# A minibinder against an oxidized purine nucleoside triphosphate hydrolase

The starting design, a 67-residue minibinder, laid its fourth strand alongside a strand of an oxidized purine nucleoside triphosphate hydrolase from candidate phyla bacteria. All structures and binding effects here are model predictions, and experiments might show otherwise.

Target: MRQDTLVFLLKPETEEILLAMKKRGFGEGKFNGVGGKVAPGEAIEAGAVREAHEEIGVEIEPMNLEKVAELQFSFQGKPDWSIHCHTFICRTWKGLPRESDEMAPQWFPISGIPYERMWIDDKYWLPLVLEGWKLDARFHFNPDGSEILSKSIVRIE

Starting binder: RSWVLPSIKVDGDKIRVTARNLKTGKEITVIVDKDIVIVVDPKDVSMIDDELRDQLAEAANRILNGQ

In silico complex, binder last:
């Protein structure tokens, strides 16, 4: 199963979350946290740090990553597309988020997260982790990811 | 089947479920709110498997939606 990372930067003082719009490719025009595929032999947290630096130029110490969710995504008729996504919140980093060729970061108030411009699953789990829950969740999609066929969310903390 | 649900109690929009593992005899208690499962004793979280997730979702749908 493919291993992915996902990191959300939070500003605790202003209650804002950083989302990045994907500028091209699969998911173009959608907002998400920063992250991507973990490389062969790479530790999960190392992959999260690397992707955050590559996509928005911030430096994160692995100790500042708080694991908040294990998400498993599967797609009807596409077993090779299954993903285990390791999801983190980070409240401490160095540098200012910057636009890259691939991603355009933007700060949103937590109360105004644009779920309709994000992947369809985010509205079911992101509010819970932002309330302080930790989750082990599973989402089974139709082949193109436009529809959730089934979901299961277990609170683990 | 490895799980049975010997007790299901309605509490408003939720169900409180006792689940028993037939292979180990261990019982756990969960609260099910739609698709969200909350394990009453956090030590039991590791026992939740895909079969139990499916049984809990089916029970919640049947009982809370009048099926």

Binder V37 made backbone hydrogen bonds with target I153 and R155, flanked by the nonpolar I36 and I38. From the binder's first helix, D50 and R53 formed salt bridges with target R138 and D136, respectively. Each design below was made from the baseline, the best design up to that point. Residues numbered above 100 are the target's, and the rest are the binder's.

## I36V+D54T

On the pairing strand, I36 rested against target L128, W133 and I153, while the helix residue D54 had no steady contact. The design was predicted to bind better and became the baseline. V36 kept W133 and I153 but left L128, T54 stayed unengaged, and D35 lost its backbone bond to I153. These contacts did not explain the gain, and neither edit was tested alone.

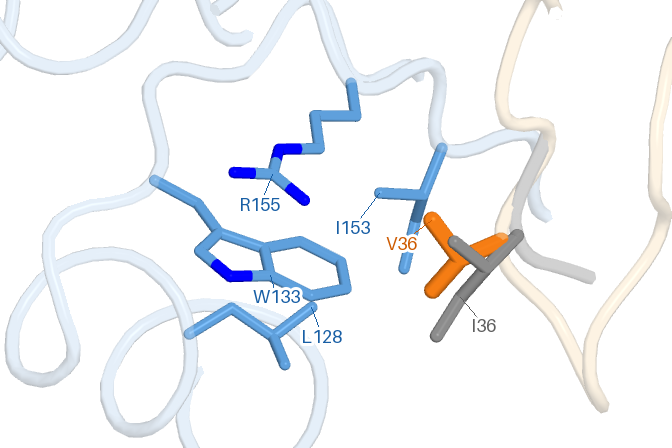
I36V near target L128, W133, I153 and R155, with the old side chain gray, the new one orange and target residues blue. Throughout, dashed lines are the polar contacts of just the one model drawn; the discussion ignores those that don't recur across predictions.

## R53Q

R53 reached from the helix to form a salt bridge with target D136, hydrogen-bond to D136 and S152, and lie against R138, S152 and V154. With glutamine, the modelled interaction was strongly disfavored. No reliable pose emerged, probably because the shorter, neutral side chain could not sustain that network.

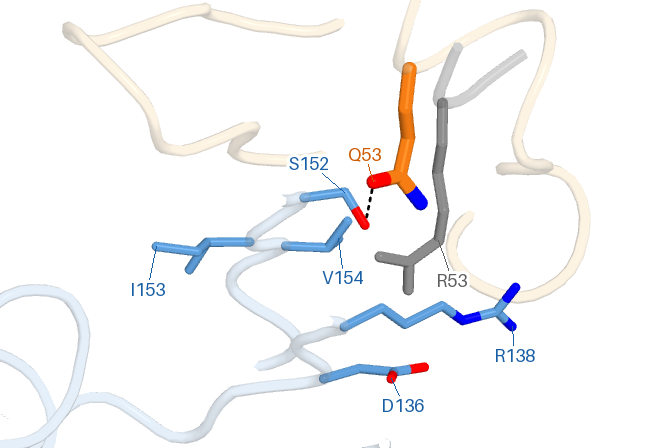
R53Q with target D136, R138, S152, I153 and V154.

## D50E

D50, on the same helix, formed a salt bridge with target R138. With glutamate in place, predicted binding was about the same, and the baseline stood. E50 kept the bridge and added packing against R138, suggesting that charge mattered more than length.

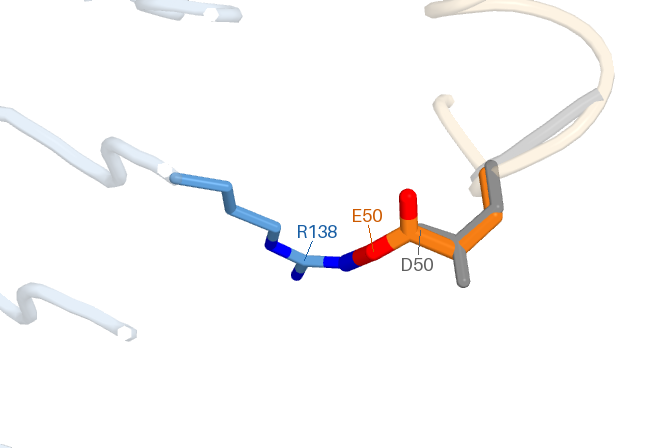
D50E beside target R138.

## K43G+Q55R

Neither K43, in a loop, nor Q55, in the helix, touched the target steadily. This design was likely a much poorer binder than the baseline. The new residues made no steady contacts either, though I48 now met target V154. Glycine may have loosened the loop, but the contacts left the loss unexplained.

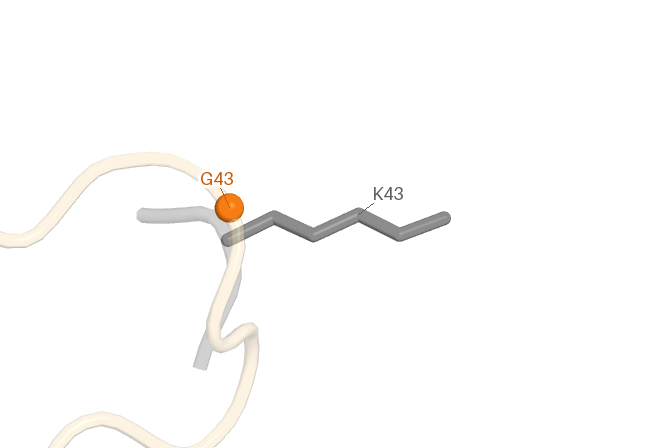
K43G, with no target residue close enough to draw.

## I38V+D50E

The strand residue I38 only grazed target W133 and R155, and D50 paired with R138. The interaction was predicted to be disfavored. V38 packed against W133 and R155, E50 kept the salt bridge, and D35 regained its backbone bond to I153. Since D50E alone had been neutral, I38V was the likelier cause, despite the added contacts.

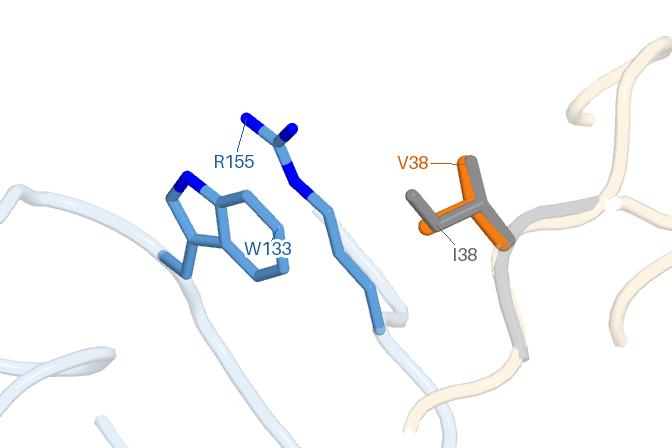
I38V with target W133 and R155.

## V36L+R53E

V36 lay against target W133 and I153, and R53 held the polar network around D136 and S152. With both edits, computed binding was far weaker than the baseline's. The model found no convincing pose. Glutamate would be expected to repel D136, though the leucine's share could not be separated.

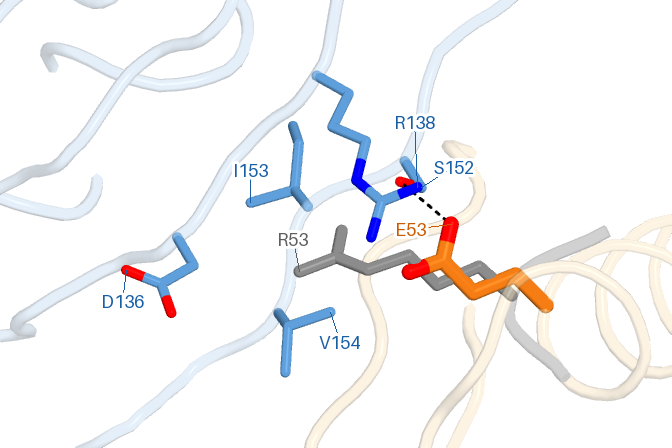
R53E with target D136, R138, S152, I153 and V154.

## P42E

P42 sat in the loop after the pairing strand, without steady target contact. Glutamate gave a better predicted binder, which became the baseline.

E42 packed against target I156, and the pose shifted. D35 traded its salt bridge with K151 for packing on Y124, and V36 moved against K151 and S152. The strand had apparently slipped by one residue: I38 now made the backbone bonds to I153 and R155, while V37 faced L128 and I153. Removing the rigid proline may have allowed this arrangement.

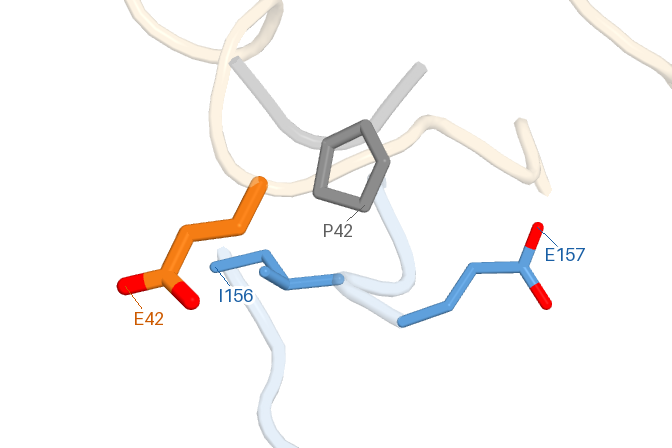
P42E with target I156 and E157.

## I48Y

The loop residue I48 lightly touched target V154. Under I48Y, the modelled interaction was disfavored. Tyrosine only brushed R138 and V154, and V45 gained contact with D136. Meanwhile V39 left E157, and V40 lost its backbone bonds to R155 and E157. The bulky ring may have lifted that end of the strand.

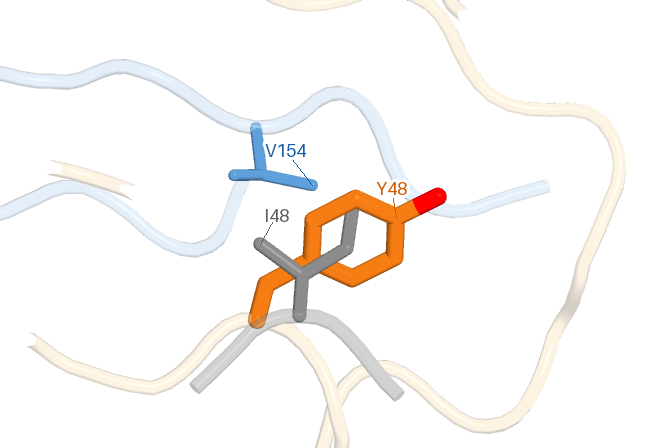
I48Y beside target V154.

## R53L

R53 still bridged to target D136 and hydrogen-bonded to S152. With leucine there, binding was predicted to be far weaker. No dependable pose was found. Leucine offers nonpolar packing but neither charge nor side-chain hydrogen bonds, so packing alone appeared insufficient.

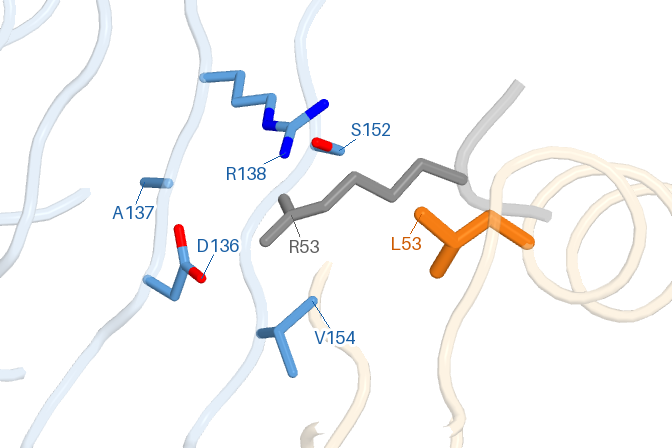
R53L with target D136, A137, R138, S152 and V154.

## D35W

D35, just before the pairing strand, leaned on target Y124. The tryptophan design was likely on par with the baseline and was not kept. W35 found no steady partner, and V36 lost its contacts with K151, S152 and I153. New packing of V40 on V154 and D50 on R138 may have compensated.

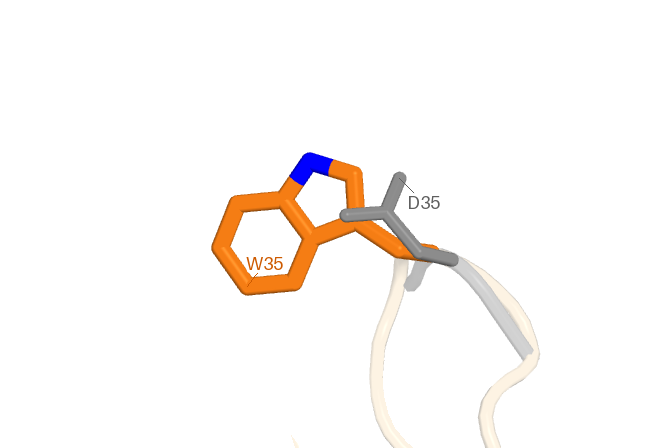
D35W, with the old binder laid onto the new pose and no target residue close enough to draw.

## V36E+I38N

V36 packed against target K151 and S152, I38 against V154, and both took part in the backbone pairing. The edits strongly disfavored the predicted interaction. No reliable pose remained. Both replaced β-branched residues, which suit strands, with polar ones that suit them less, though either edit could have been responsible.

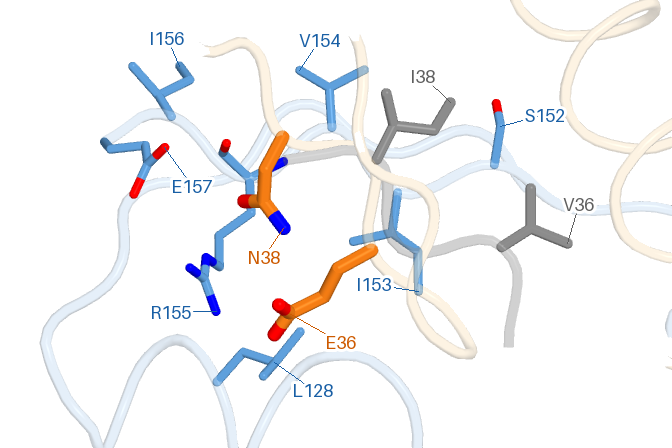
V36E+I38N laid onto the earlier design's pose, with target L128 and S152 through E157.

## V37A

Midway along the strand, V37 nestled against target L128 and I153. With alanine, modelled binding was far weaker than the baseline's. A37 took over the backbone bonds to I153 and R155 and touched V154, as in the starting register, while D35 and V36 lost their packing on Y124, K151 and S152. Valine's bulk probably helped hold the shifted strand against the nonpolar patch.

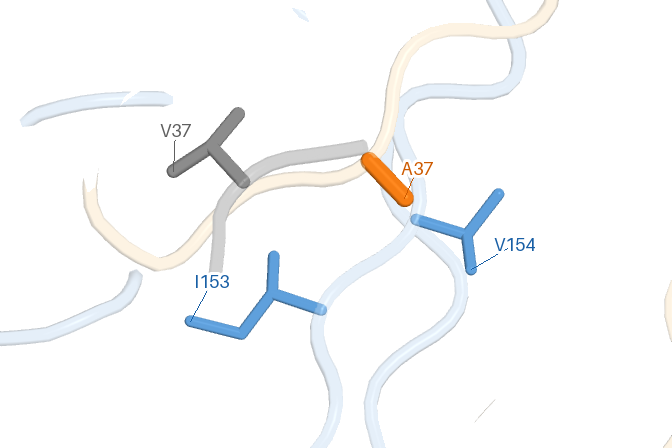
V37A with target I153 and V154, the old binder laid onto the new pose.

## R53Y

R53 linked the helix to target D136, R138, S152 and V154. Tyrosine made a much poorer predicted binder. Y53 kept only packing on S152, and although V45 reached D136, D35 and V36 lost their packing on Y124, K151 and S152. Like the other replacements, tyrosine lacked the positive charge that appeared to anchor the helix.

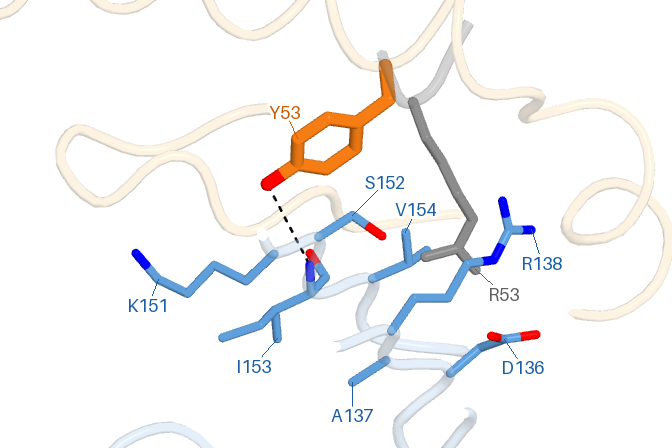
R53Y with target D136 through R138 and K151 through V154.

## D50V

D50 supplied the helix's salt bridge to target R138. Under D50V, the computed interaction was strongly disfavored. Valine scarcely reached R138. Given that glutamate was tolerated, the lost negative charge was the likely cause. That charge may also have eased the repulsion between R138 and the nearby binder R53.

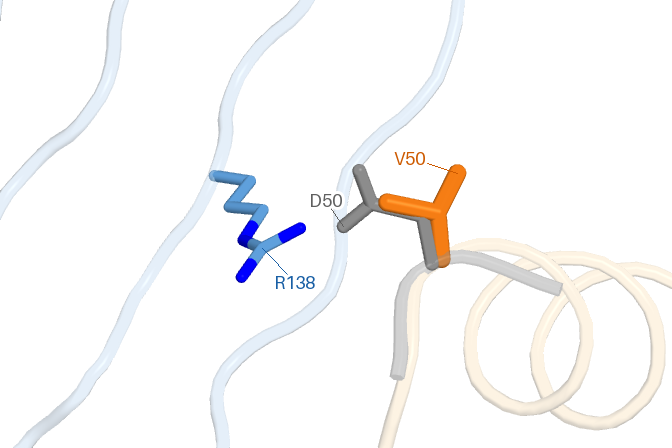
D50V beside target R138.

## V36H

V36 touched target K151 and S152 and made a backbone bond with I153. With histidine in place, predicted binding was stronger, and this design became the baseline.

H36 kept the I153 bond and the K151 packing, and added a hydrogen bond to the K151 backbone. Further along, V39 moved from E157 to W133, and V40 lost its backbone bonds to R155 and E157. In the shifted register, position 36 apparently suited a side chain able both to pack and to donate a hydrogen bond.

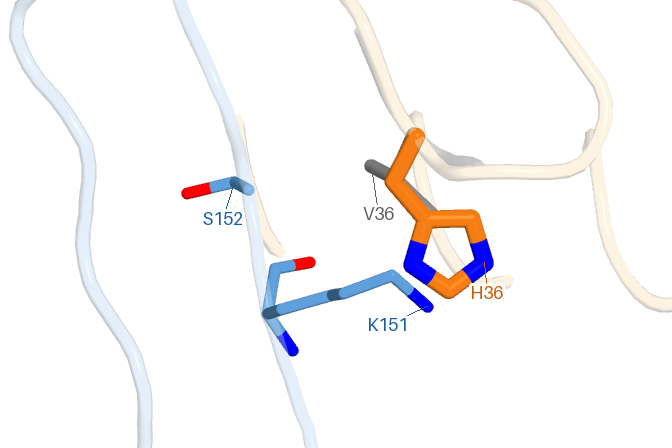
V36H with target K151 and S152.

## I38L+V39I

I38 paired with target I153 and R155 and packed on V154, while V39 touched W133. This design was likely a far poorer binder than the baseline. Both new residues kept the same partners, so the contacts offered no explanation. Leucine's lower preference for strands or isoleucine's extra bulk may have contributed.

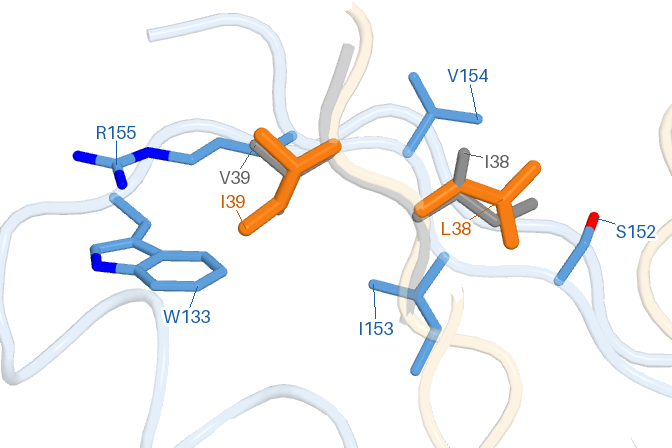
I38L+V39I with target W133 and S152 through R155.

## D35N+A57F

D35 rested on target Y124, and the helix residue A57 just reached K151. The predicted interaction was strongly disfavored. The model could not place the binder with confidence. Position 35 had earlier tolerated tryptophan, so crowding by F57 seemed the likelier cause, though it was not isolated.

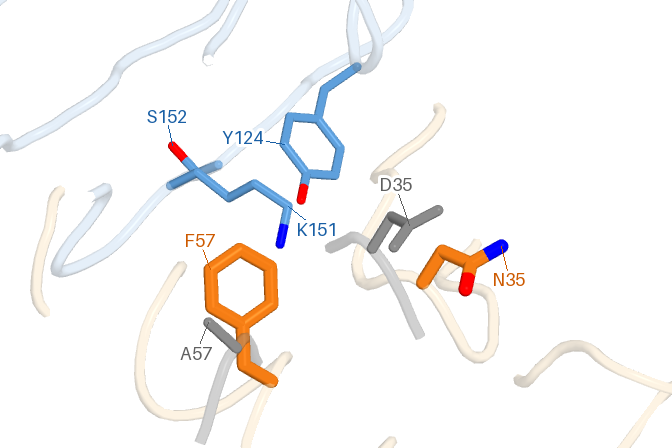
D35N+A57F with target Y124, K151 and S152.

## The best design and what the target favors

The best design was the V36H baseline, which differed from the start by I36H+P42E+D54T. It was predicted to bind far better than the starting design, with a confidently modelled interface.

Final binder: RSWVLPSIKVDGDKIRVTARNLKTGKEITVIVDKDHVIVVDEKDVSMIDDELRTQLAEAANRILNGQ

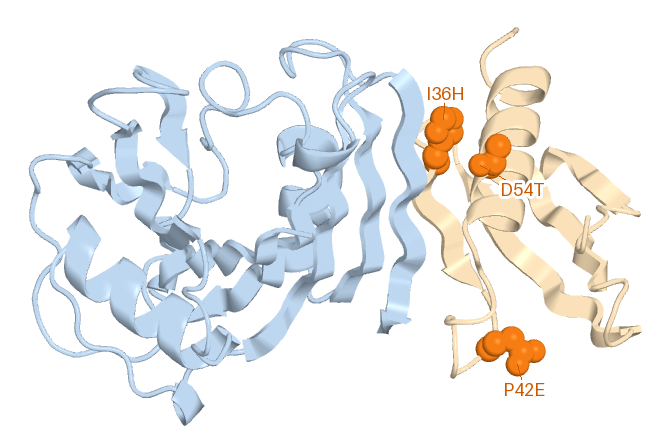
The final complex, with the target pale blue, the binder pale orange and side chains changed from the start as orange spheres.

The predictions favored a binder strand paired with target I153 and R155. Along it, they preferred histidine at 36 to reach the K151 backbone, valine at 37 against L128, W133 and I153, and isoleucine at 38 against V154. V39 covered W133, and V45 and I48 added nonpolar packing around V154 and I156. Glutamate was favored over proline at 42, perhaps through the pose it allowed, since it had no steady contact in the final complex.

On the helix, the predictions called for complementary charges: arginine at 53 for target D136 and S152, and an acidic residue at 50 for R138. They argued against removing either charge, shrinking V37 or placing a bulky ring at 48. Every design that replaced I38 was also predicted to bind worse, though each carried a second edit.